The target is a bacterial DUF4265 domain-containing protein.

Target sequence: MKRPYTIVQRNDYKLTIYHGITPLDCDNDNVDVQVTFPGGENFSAVFFTLRNIKTLMKRYKKTGECSGGLYFWASNMIIVERLNEKTLCETIDNLLAEGEFGRVFSKDEELEDIAPR

Starting minibinder: MLTYEELEKKLVELKEKGSSRIQLIRILVQVLEVLEKRGKKLIWEDDKVKIGPRKPDEPLIVDENGKPIKSKNEKEIKKVLNALKKEVEKQLQ

Modelled complex:
């Protein structure tokens, strides 16, 4: 059974990885994640590989997006060398430990009916 | 097929304005889940989408040539979801 997300339960939080049905490309992809704390608060961010940003900017030259690839942006973006569960967890743990999590992750709006099961 | 009614239920959360990135992603993943369960895929080109039959292991989102449409940023996701919402509304009248 394939699901478009993976839930990783950790001691301090739940991590939901919205990877879609297709497996992530560790070298060239982006993935949205949600971090849920025990009080039920949800925070989200998106992880990009550096190569994926380059791939998207090349696409934008063809499509005209972002002034034909003059610039790139994403809400709550974190750039990583490789995209895998280990990197996601280590990055989140370090942001929490350094007190920087709230500068990068954005708190989600309260309660939606489309939460993962 | 009842795929359009199921998709409508998922797409009701798509706001004309103001859907955040994570809201768009959550809607997209639920849409993909419906399509996968029903053996369907999205065929997306420009501002149009169609729902077509999906072979096992075929990608869930493809262009008109059957090539996978991979790695979308926030604006592209919004475009495909808006196009899908319009197609679903048309089919359900």
């Amino acid at each position: 059974m394939k699901r478009p997300y993976t839930i990783v339960q950790r001691n301090d939080y739940k991590l939901t990885i919205y990877h879609g049905i297709t497996p992530l490309d560790c070298d060239n992809d982006n993935v949205d994640v949600q971090v849920t704390f025990p009080g039920g608060e949800n925070f989200s961010a998106v992880f990009f590989t550096l190569r994926n940003i380059k791939t998207l900017m090349k696409r934008y030259k063809k499509t005209g997006e972002c002034s034909g690839g003059l610039y790139f942006w994403a809400s709550n973006m974190i750039i990583v060398e490789r995209l895998n569960e280990k990197t996601l967890c280590e990055t989140i743990d370090n942001l929490l430990a350094e007190g920087e999590f709230g500068r990068v992750f954005s708190k989600d709006e309260e309660l939606e009916d489309i939460a993962p099961r | 097929m009842l795929t359009y009614e199921e998709l409508e239920k998922k797409l009701v959360e798509l706001k004309e304005k103001g859907s955040s990135r994570i809201q768009l992603i959550r809607i997209l993943v639920q849409v993909l889940e419906v399509l996968e369960k029903r053996g369907k895929k999205l065929i997306w080109e420009d501002d149009k989408v169609k729902i077509g039959p999906r072979k096992p292991d075929e990608p869930l989102i493809v262009d008109e040539n059957g090539k996978p449409i991979k790695s979308k940023n926030e604006k592209e996701i919004k475009k495909v979801l808006n196009a899908l919402k319009k197609e679903v509304e048309k089919q359900l009248q």

All structures and effects described here come from computed predictions of the interface, not from measurement.

The first step applies p.Ile22Phe/p.Ser71Ile to the starting binder. Ile22, on its second helix, rests against target Tyr18 and Ser44, while its loop residue Ser71 hydrogen-bonds to target Asp29 and Asn52 and, through the backbone, Arg59. The pair is predicted to be very harmful, so the starting design remains the incumbent, the best so far. The variant cannot be placed reliably on the target. A crowding ring or lost serine hydrogen bonds could be responsible.

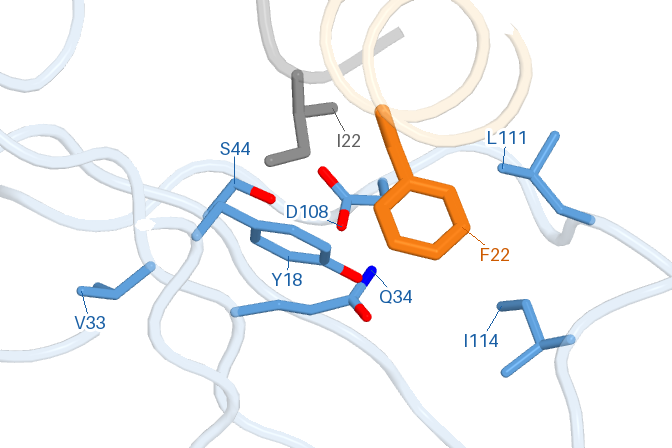
Binder p.Ile22Phe, with the old side chain gray, the new one orange, and target residues including Tyr18, Gln34 and Ser44 blue. Each close-up shows one of several predicted models, with close polar atoms joined by dashes; the description keeps to bonds found in a majority of the models.

Next comes p.Gln30Ile/p.Leu60Ala. Binder Gln30 hydrogen-bonds to the backbone of target Ile114, and binder Leu60 lies against target Ile21. This step is expected to hurt and is not kept. No dependable binding arrangement emerges. Isoleucine cannot make the side-chain hydrogen bond and alanine offers less nonpolar surface, so either mutation may contribute.

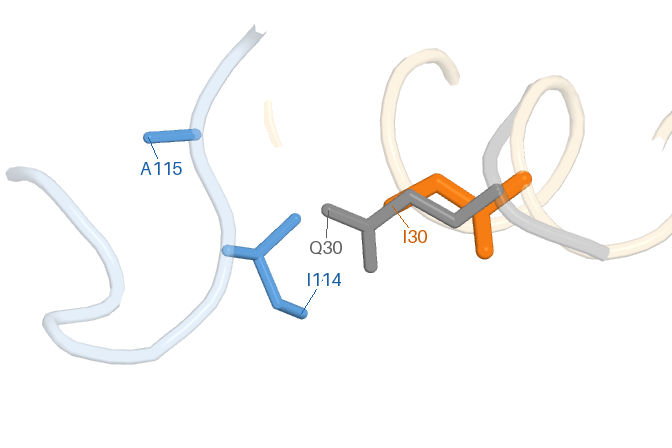
Binder p.Gln30Ile beside target Ile114 and Ala115.

The third step is p.Glu13Thr/p.Lys72Gln/p.Lys75Arg. In the binder, Glu13 touches target Ile114, Lys72 grazes target Asn30, and Lys75 forms a salt bridge with target Glu65. The combination is predicted to be helpful and becomes the incumbent. Thr13 has no persistent partner, Gln72 hydrogen-bonds to target Asn30 and meets Phe48 and Leu56, and Arg75 keeps the salt bridge. Binder Ile22 and Glu76 also reach target Gln34 and Tyr60, respectively, while Ser71 loses its bond to target Asn52. A better seated Gln72 may explain the gain, but no mutation is isolated.

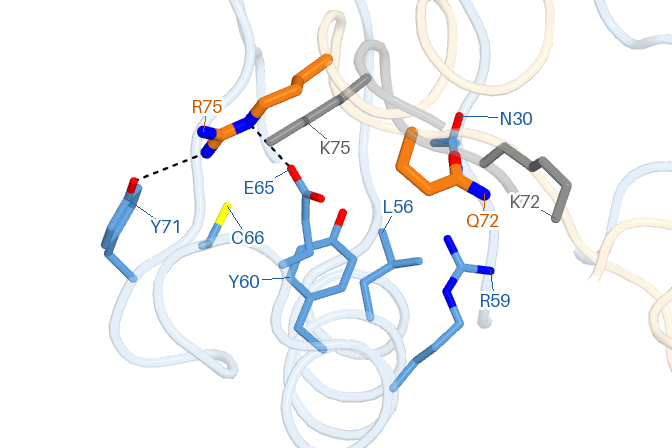
Binder p.Lys72Gln/p.Lys75Arg with target Asn30, Leu56, Tyr60 and Glu65.

Step four, p.Pro59Ser, changes a binder loop residue that has no lasting contact with the target. The mutation is expected to hurt, and proline stays. Serine finds no partner either, so the contacts do not explain the result. Proline may hold the loop in a useful shape.

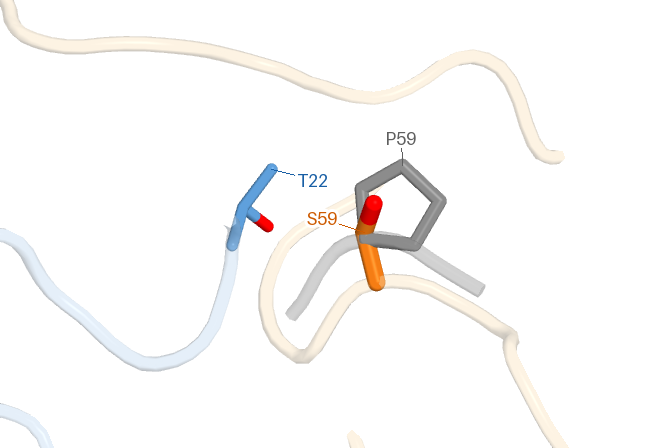
Binder p.Pro59Ser with target Thr22.

With p.Arg75Glu, the binder residue paired with target Glu65 reverses its charge. This is predicted to be harmful, and the incumbent stands. Glu75 does not engage the target, and neighboring binder Glu76 loses its contacts with target Tyr60 and Glu65. Repulsion from Glu65 is the likely cause, consistent with both lysine and arginine forming a salt bridge here.

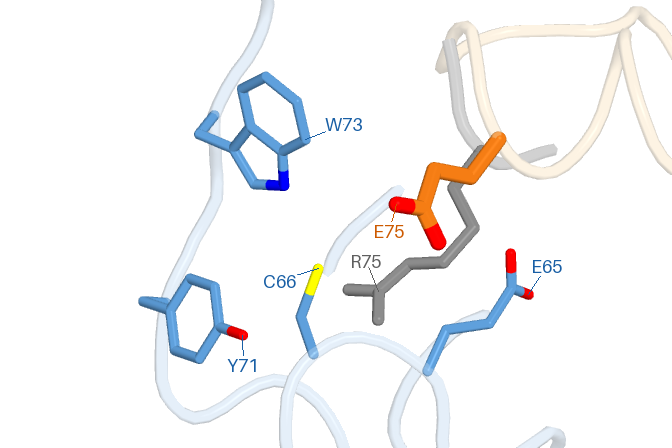
Binder p.Arg75Glu near target Glu65, Tyr71 and Trp73.

The sixth step is p.Ile25Arg/p.Arg75Lys. Binder Ile25 sits against target Tyr18 and Asp32, while Arg75, the partner of target Glu65, returns to its starting identity. Together they are expected to help, and both enter the incumbent. Arg25 forms a salt bridge with target Asp32 and a hydrogen bond to Asn30, and Lys75 still pairs with Glu65. Elsewhere, binder Val29 trades target Tyr18 for Gly20, and binder Lys70 loses a salt bridge to target Asp29. Giving Asp32 a charged neighbor in place of a nonpolar one is a plausible reason, although the reversion may also matter.

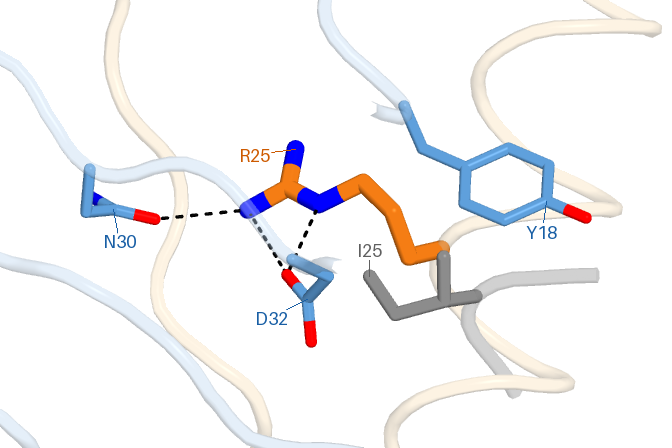
Binder p.Ile25Arg with target Tyr18, Asn30 and Asp32.

In p.Lys15Ile/p.Arg25Lys, the binder residues replaced are Lys15, which touches target Glu112, and Arg25, which links target Asn30 and Asp32. The step is predicted to be very harmful and is dropped. The binder adopts a different pose, with Ile15 disengaged and Lys25 against target Tyr18, still paired with Asp32 but no longer bonded to Asn30. Lysine may be unable to span both partners as arginine's broad guanidinium group does, though the change at position 15 clouds that reading.

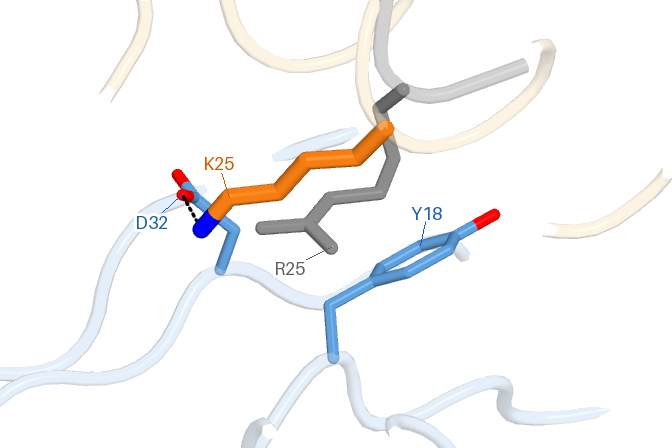
Binder p.Arg25Lys near target Tyr18 and Asp32, with the old binder laid onto the new pose.

Step eight, p.Ile22Thr/p.Val29Phe, alters the binder's second helix. Ile22 now touches target Tyr18, Asp32, Gln34 and Ser44, and Val29 meets target Pro4 and Gly20. These mutations are expected to hurt badly, and neither is retained. There is no trustworthy model of the complex to inspect. Threonine may be too small and polar for its site, or phenylalanine too large for the space valine fills.

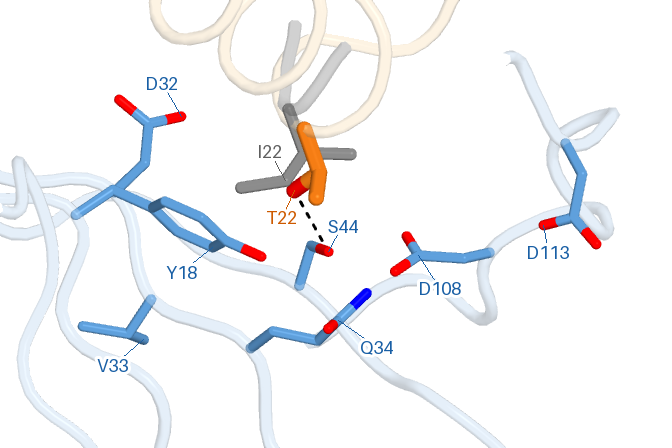
Binder p.Ile22Thr among target Tyr18, Asp32, Gln34 and Ser44.

The ninth step makes p.Ile22Phe alone, replacing the same side chain amid target Tyr18, Asp32, Gln34 and Ser44. It is predicted to be very harmful, leaving the incumbent unchanged. The binder again has no well-defined placement. This time the effect belongs to phenylalanine, which suggests that the site cannot accommodate its ring and that this mutation could have sufficed to spoil the first step.

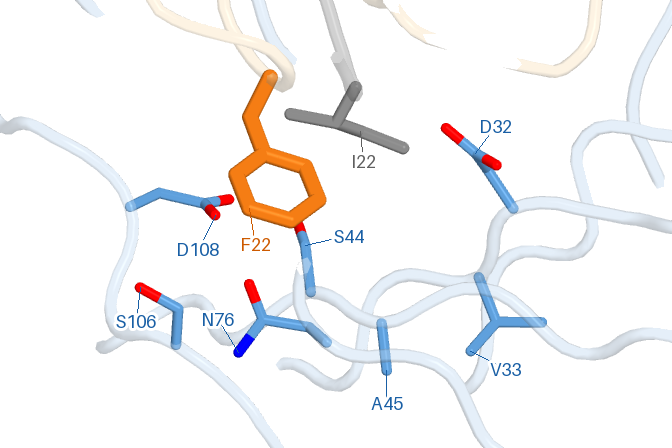
Binder p.Ile22Phe with target Asp32, Val33 and Ser44.

Then comes p.Gln23Arg, at a binder glutamine that hydrogen-bonds to target Glu112 and Asp113. The mutation is expected to help and joins the incumbent. Arg23 forms salt bridges with both acids. Binder Thr13 now touches target Glu112, Ser20 hydrogen-bonds to target Asp113, and Ile22 exchanges target Asp32 for Asp113. A positive charge probably suits this acidic stretch better than a neutral amide, and may draw it closer to the binder.

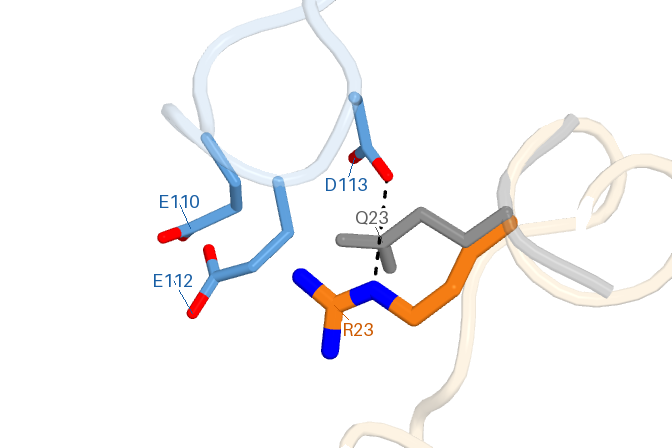
Binder p.Gln23Arg with target Glu110, Glu112 and Asp113.

Step eleven is p.Arg21Pro/p.Ile22Glu. Binder Arg21 pairs with target Asp32, hydrogen-bonds to Asn30 and leans on Val46, while binder Ile22 touches target Tyr18, Gln34, Ser44 and Asp113. Predicted to be very harmful, the pair is discarded. No credible pose is found. Proline removes a charge and may disturb the helix, and glutamate brings a negative charge to an already acidic surface, so either could be at fault.

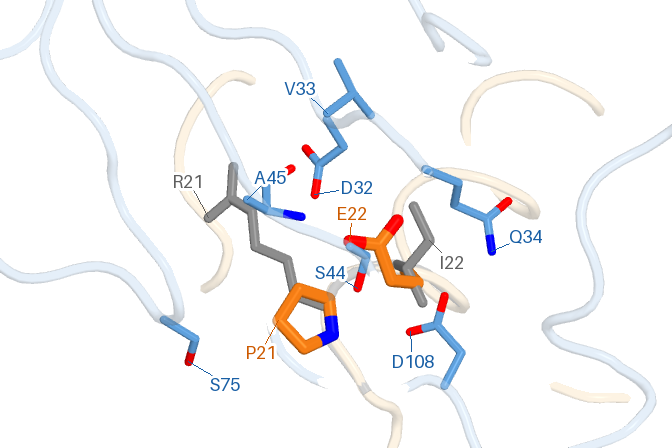
Binder p.Arg21Pro/p.Ile22Glu laid onto the earlier design's pose, near target Asp32, Gln34 and Ser44.

The next step, p.Arg23Glu/p.Gln72Lys, replaces the binder arginine paired with target Glu112 and Asp113, along with a glutamine that by now only brushes target Asn30 and Arg59. It is expected to hurt greatly, and the incumbent holds. The variant's position on the target is uncertain. Repulsion between Glu23 and the two target acids seems likely, but a contribution from Lys72 cannot be excluded.

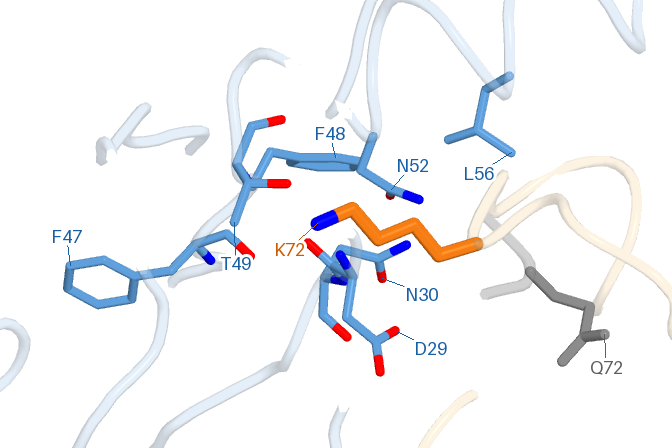
Binder p.Gln72Lys laid onto the earlier design's pose, near target Asp29, Asn30 and Phe48.

In step thirteen, p.Arg25Asn changes only the binder arginine at position 25, bonded to target Asn30 and Asp32. This is predicted to be very harmful, so arginine stays. Asn25 touches target Tyr18 and hydrogen-bonds to Asp32, without the salt bridge or the Asn30 bond. The pose shifts: binder Arg23 gains target Glu109, but binder Thr13, Ser20 and Arg21 lose target Glu112, Asp113 and Val46, respectively. Arginine's reach and charge appear to help hold the helix in place.

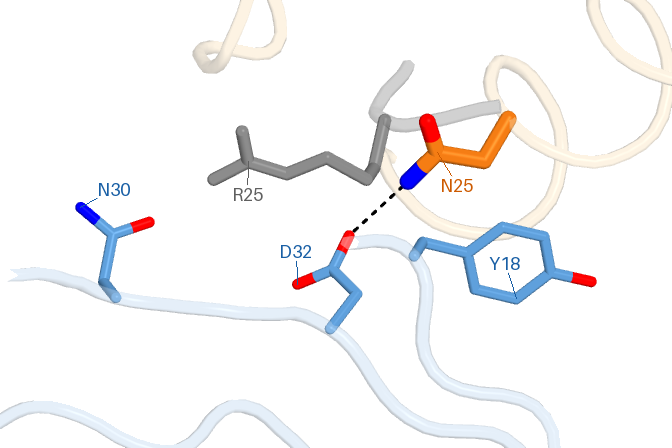
Binder p.Arg25Asn with target Tyr18, Asn30 and Asp32.

Two binder side chains shorten in p.Ile22Val/p.Leu32Ala. Ile22 lies among target Tyr18, Gln34, Ser44 and Asp113, whereas Leu32 only skims target Ile21. The step is expected to hurt severely and is not carried forward. No reliable complex results. Valine may underfill the site, or alanine may weaken the binder's own packing, and the two effects cannot be separated.

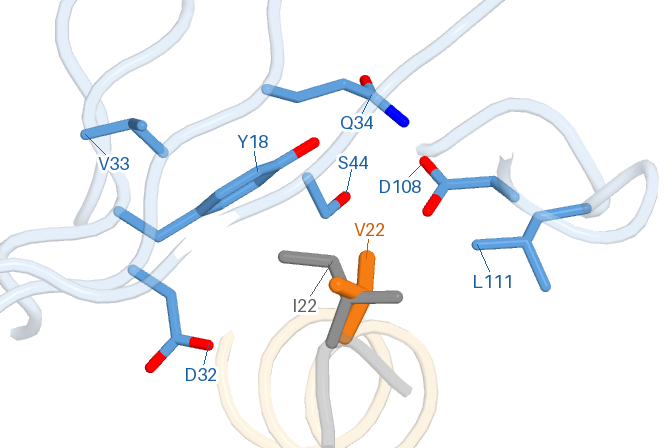
Binder p.Ile22Val among target Tyr18, Gln34 and Ser44.

Step fifteen combines p.Arg25Gln/p.Ile69Phe/p.Lys70Asp. Binder Arg25 engages target Asn30 and Asp32, Ile69 makes marginal contact with target Arg59, and Lys70 bonds to that arginine through its backbone. The set is predicted to be very harmful and is rejected. The binder docks differently, with Gln25 against target Tyr18, Phe69 just reaching target Ile21, and Asp70 lacking a stable partner. Losing the Arg25 salt bridge is a likely contributor, as with asparagine, though the loop mutations may add to it.

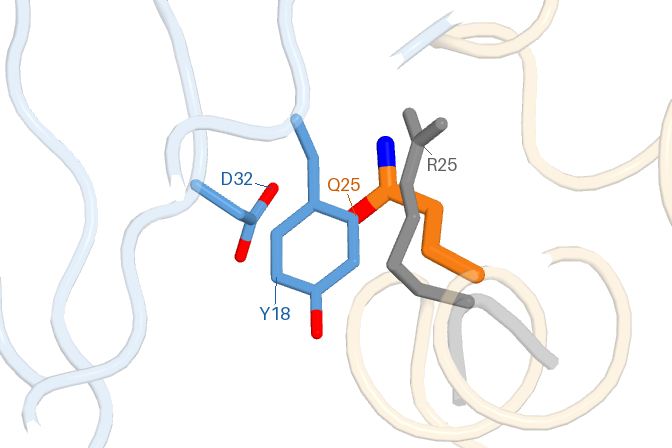
Binder p.Arg25Gln near target Tyr18 and Asp32, with the old binder laid onto the new pose.

The mutation p.Arg21Met replaces the binder arginine that contacts target Asn30, Asp32 and Val46. It is expected to hurt greatly, and the incumbent is kept. The prediction settles on no convincing pose. Methionine can mimic arginine's nonpolar stem but not its charged tip, which suggests that the salt bridge and hydrogen bond are what matter here.

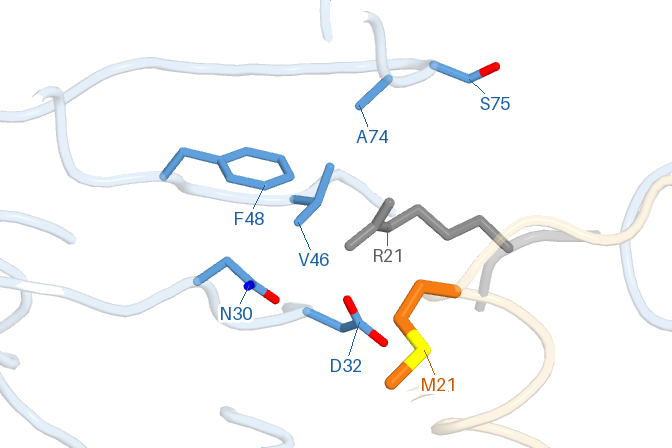
Binder p.Arg21Met with target Asn30, Asp32 and Val46.

Step seventeen is p.Arg23Met/p.Gln72Lys. Binder Arg23 pairs with target Glu112 and Asp113, and binder Gln72 lightly touches target Asn30 and Arg59. The pair is predicted to be very harmful and is set aside. In a different pose, Met23 rests on target Glu109 and Leu111, while Lys72 meets target His19, pairs with Asp29 and bonds to the Asn30 backbone. These contacts apparently do not make up for the lost Arg23 salt bridges, although neither mutation is tested alone.

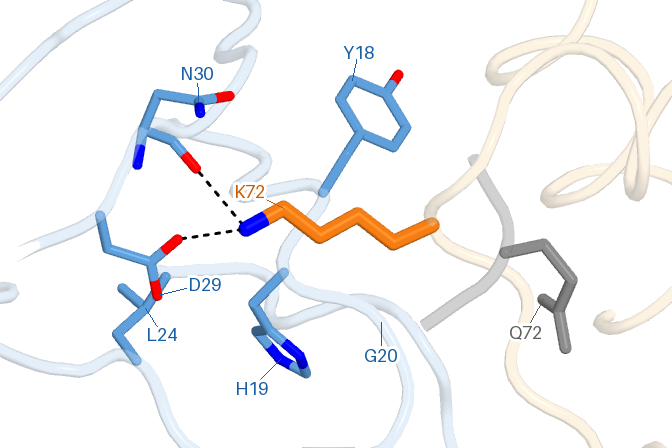
Binder p.Gln72Lys near target His19, Asp29 and Asn30, with the old binder laid onto the new pose.

The best design overall is the incumbent from step ten, which carries p.Glu13Thr/p.Gln23Arg/p.Ile25Arg/p.Lys72Gln, with position 75 back at lysine. Together these mutations are expected to help greatly relative to the start, and the interface is modelled with confidence.

Final sequence: MLTYEELEKKLVTLKEKGSSRIRLRRILVQVLEVLEKRGKKLIWEDDKVKIGPRKPDEPLIVDENGKPIKSQNEKEIKKVLNALKKEVEKQLQ

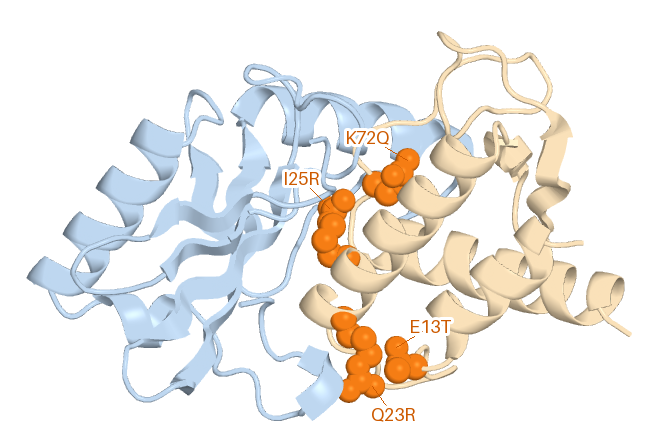
The whole final complex, with the target pale blue, the binder pale orange and side chains that differ from the start as orange spheres.

The predictions favor a binder whose second helix presents arginines to the target's acids. Binder Arg21 and Arg25 converge on target Asp32 and Asn30, and a single replacement of either is predicted to be very harmful. Binder Arg23 pairs with target Glu112 and Asp113 and is preferred over glutamine. Among them, position 22 is best left as isoleucine, against target Tyr18, Gln34 and Ser44. Phenylalanine there is disfavored on its own, while threonine, valine and glutamate fare poorly alongside other mutations. Binder Arg26 and Val29 continue the contact over target Tyr18, though neither is varied alone.

A second, mostly polar patch uses binder Lys70, Ser71, Asn73 and Glu74 for hydrogen bonds, with Glu76 pairing with target Arg59 and Lys79 with target Glu65. Lysine or arginine is favored over glutamate at binder position 75, even though it is not a main contact in the final model, and proline is favored over serine at position 59. Above all, the predictions favor keeping the arginines at 21, 23 and 25, preserving the size and shape of Ile22, and avoiding new negative charge opposite the target's acidic residues.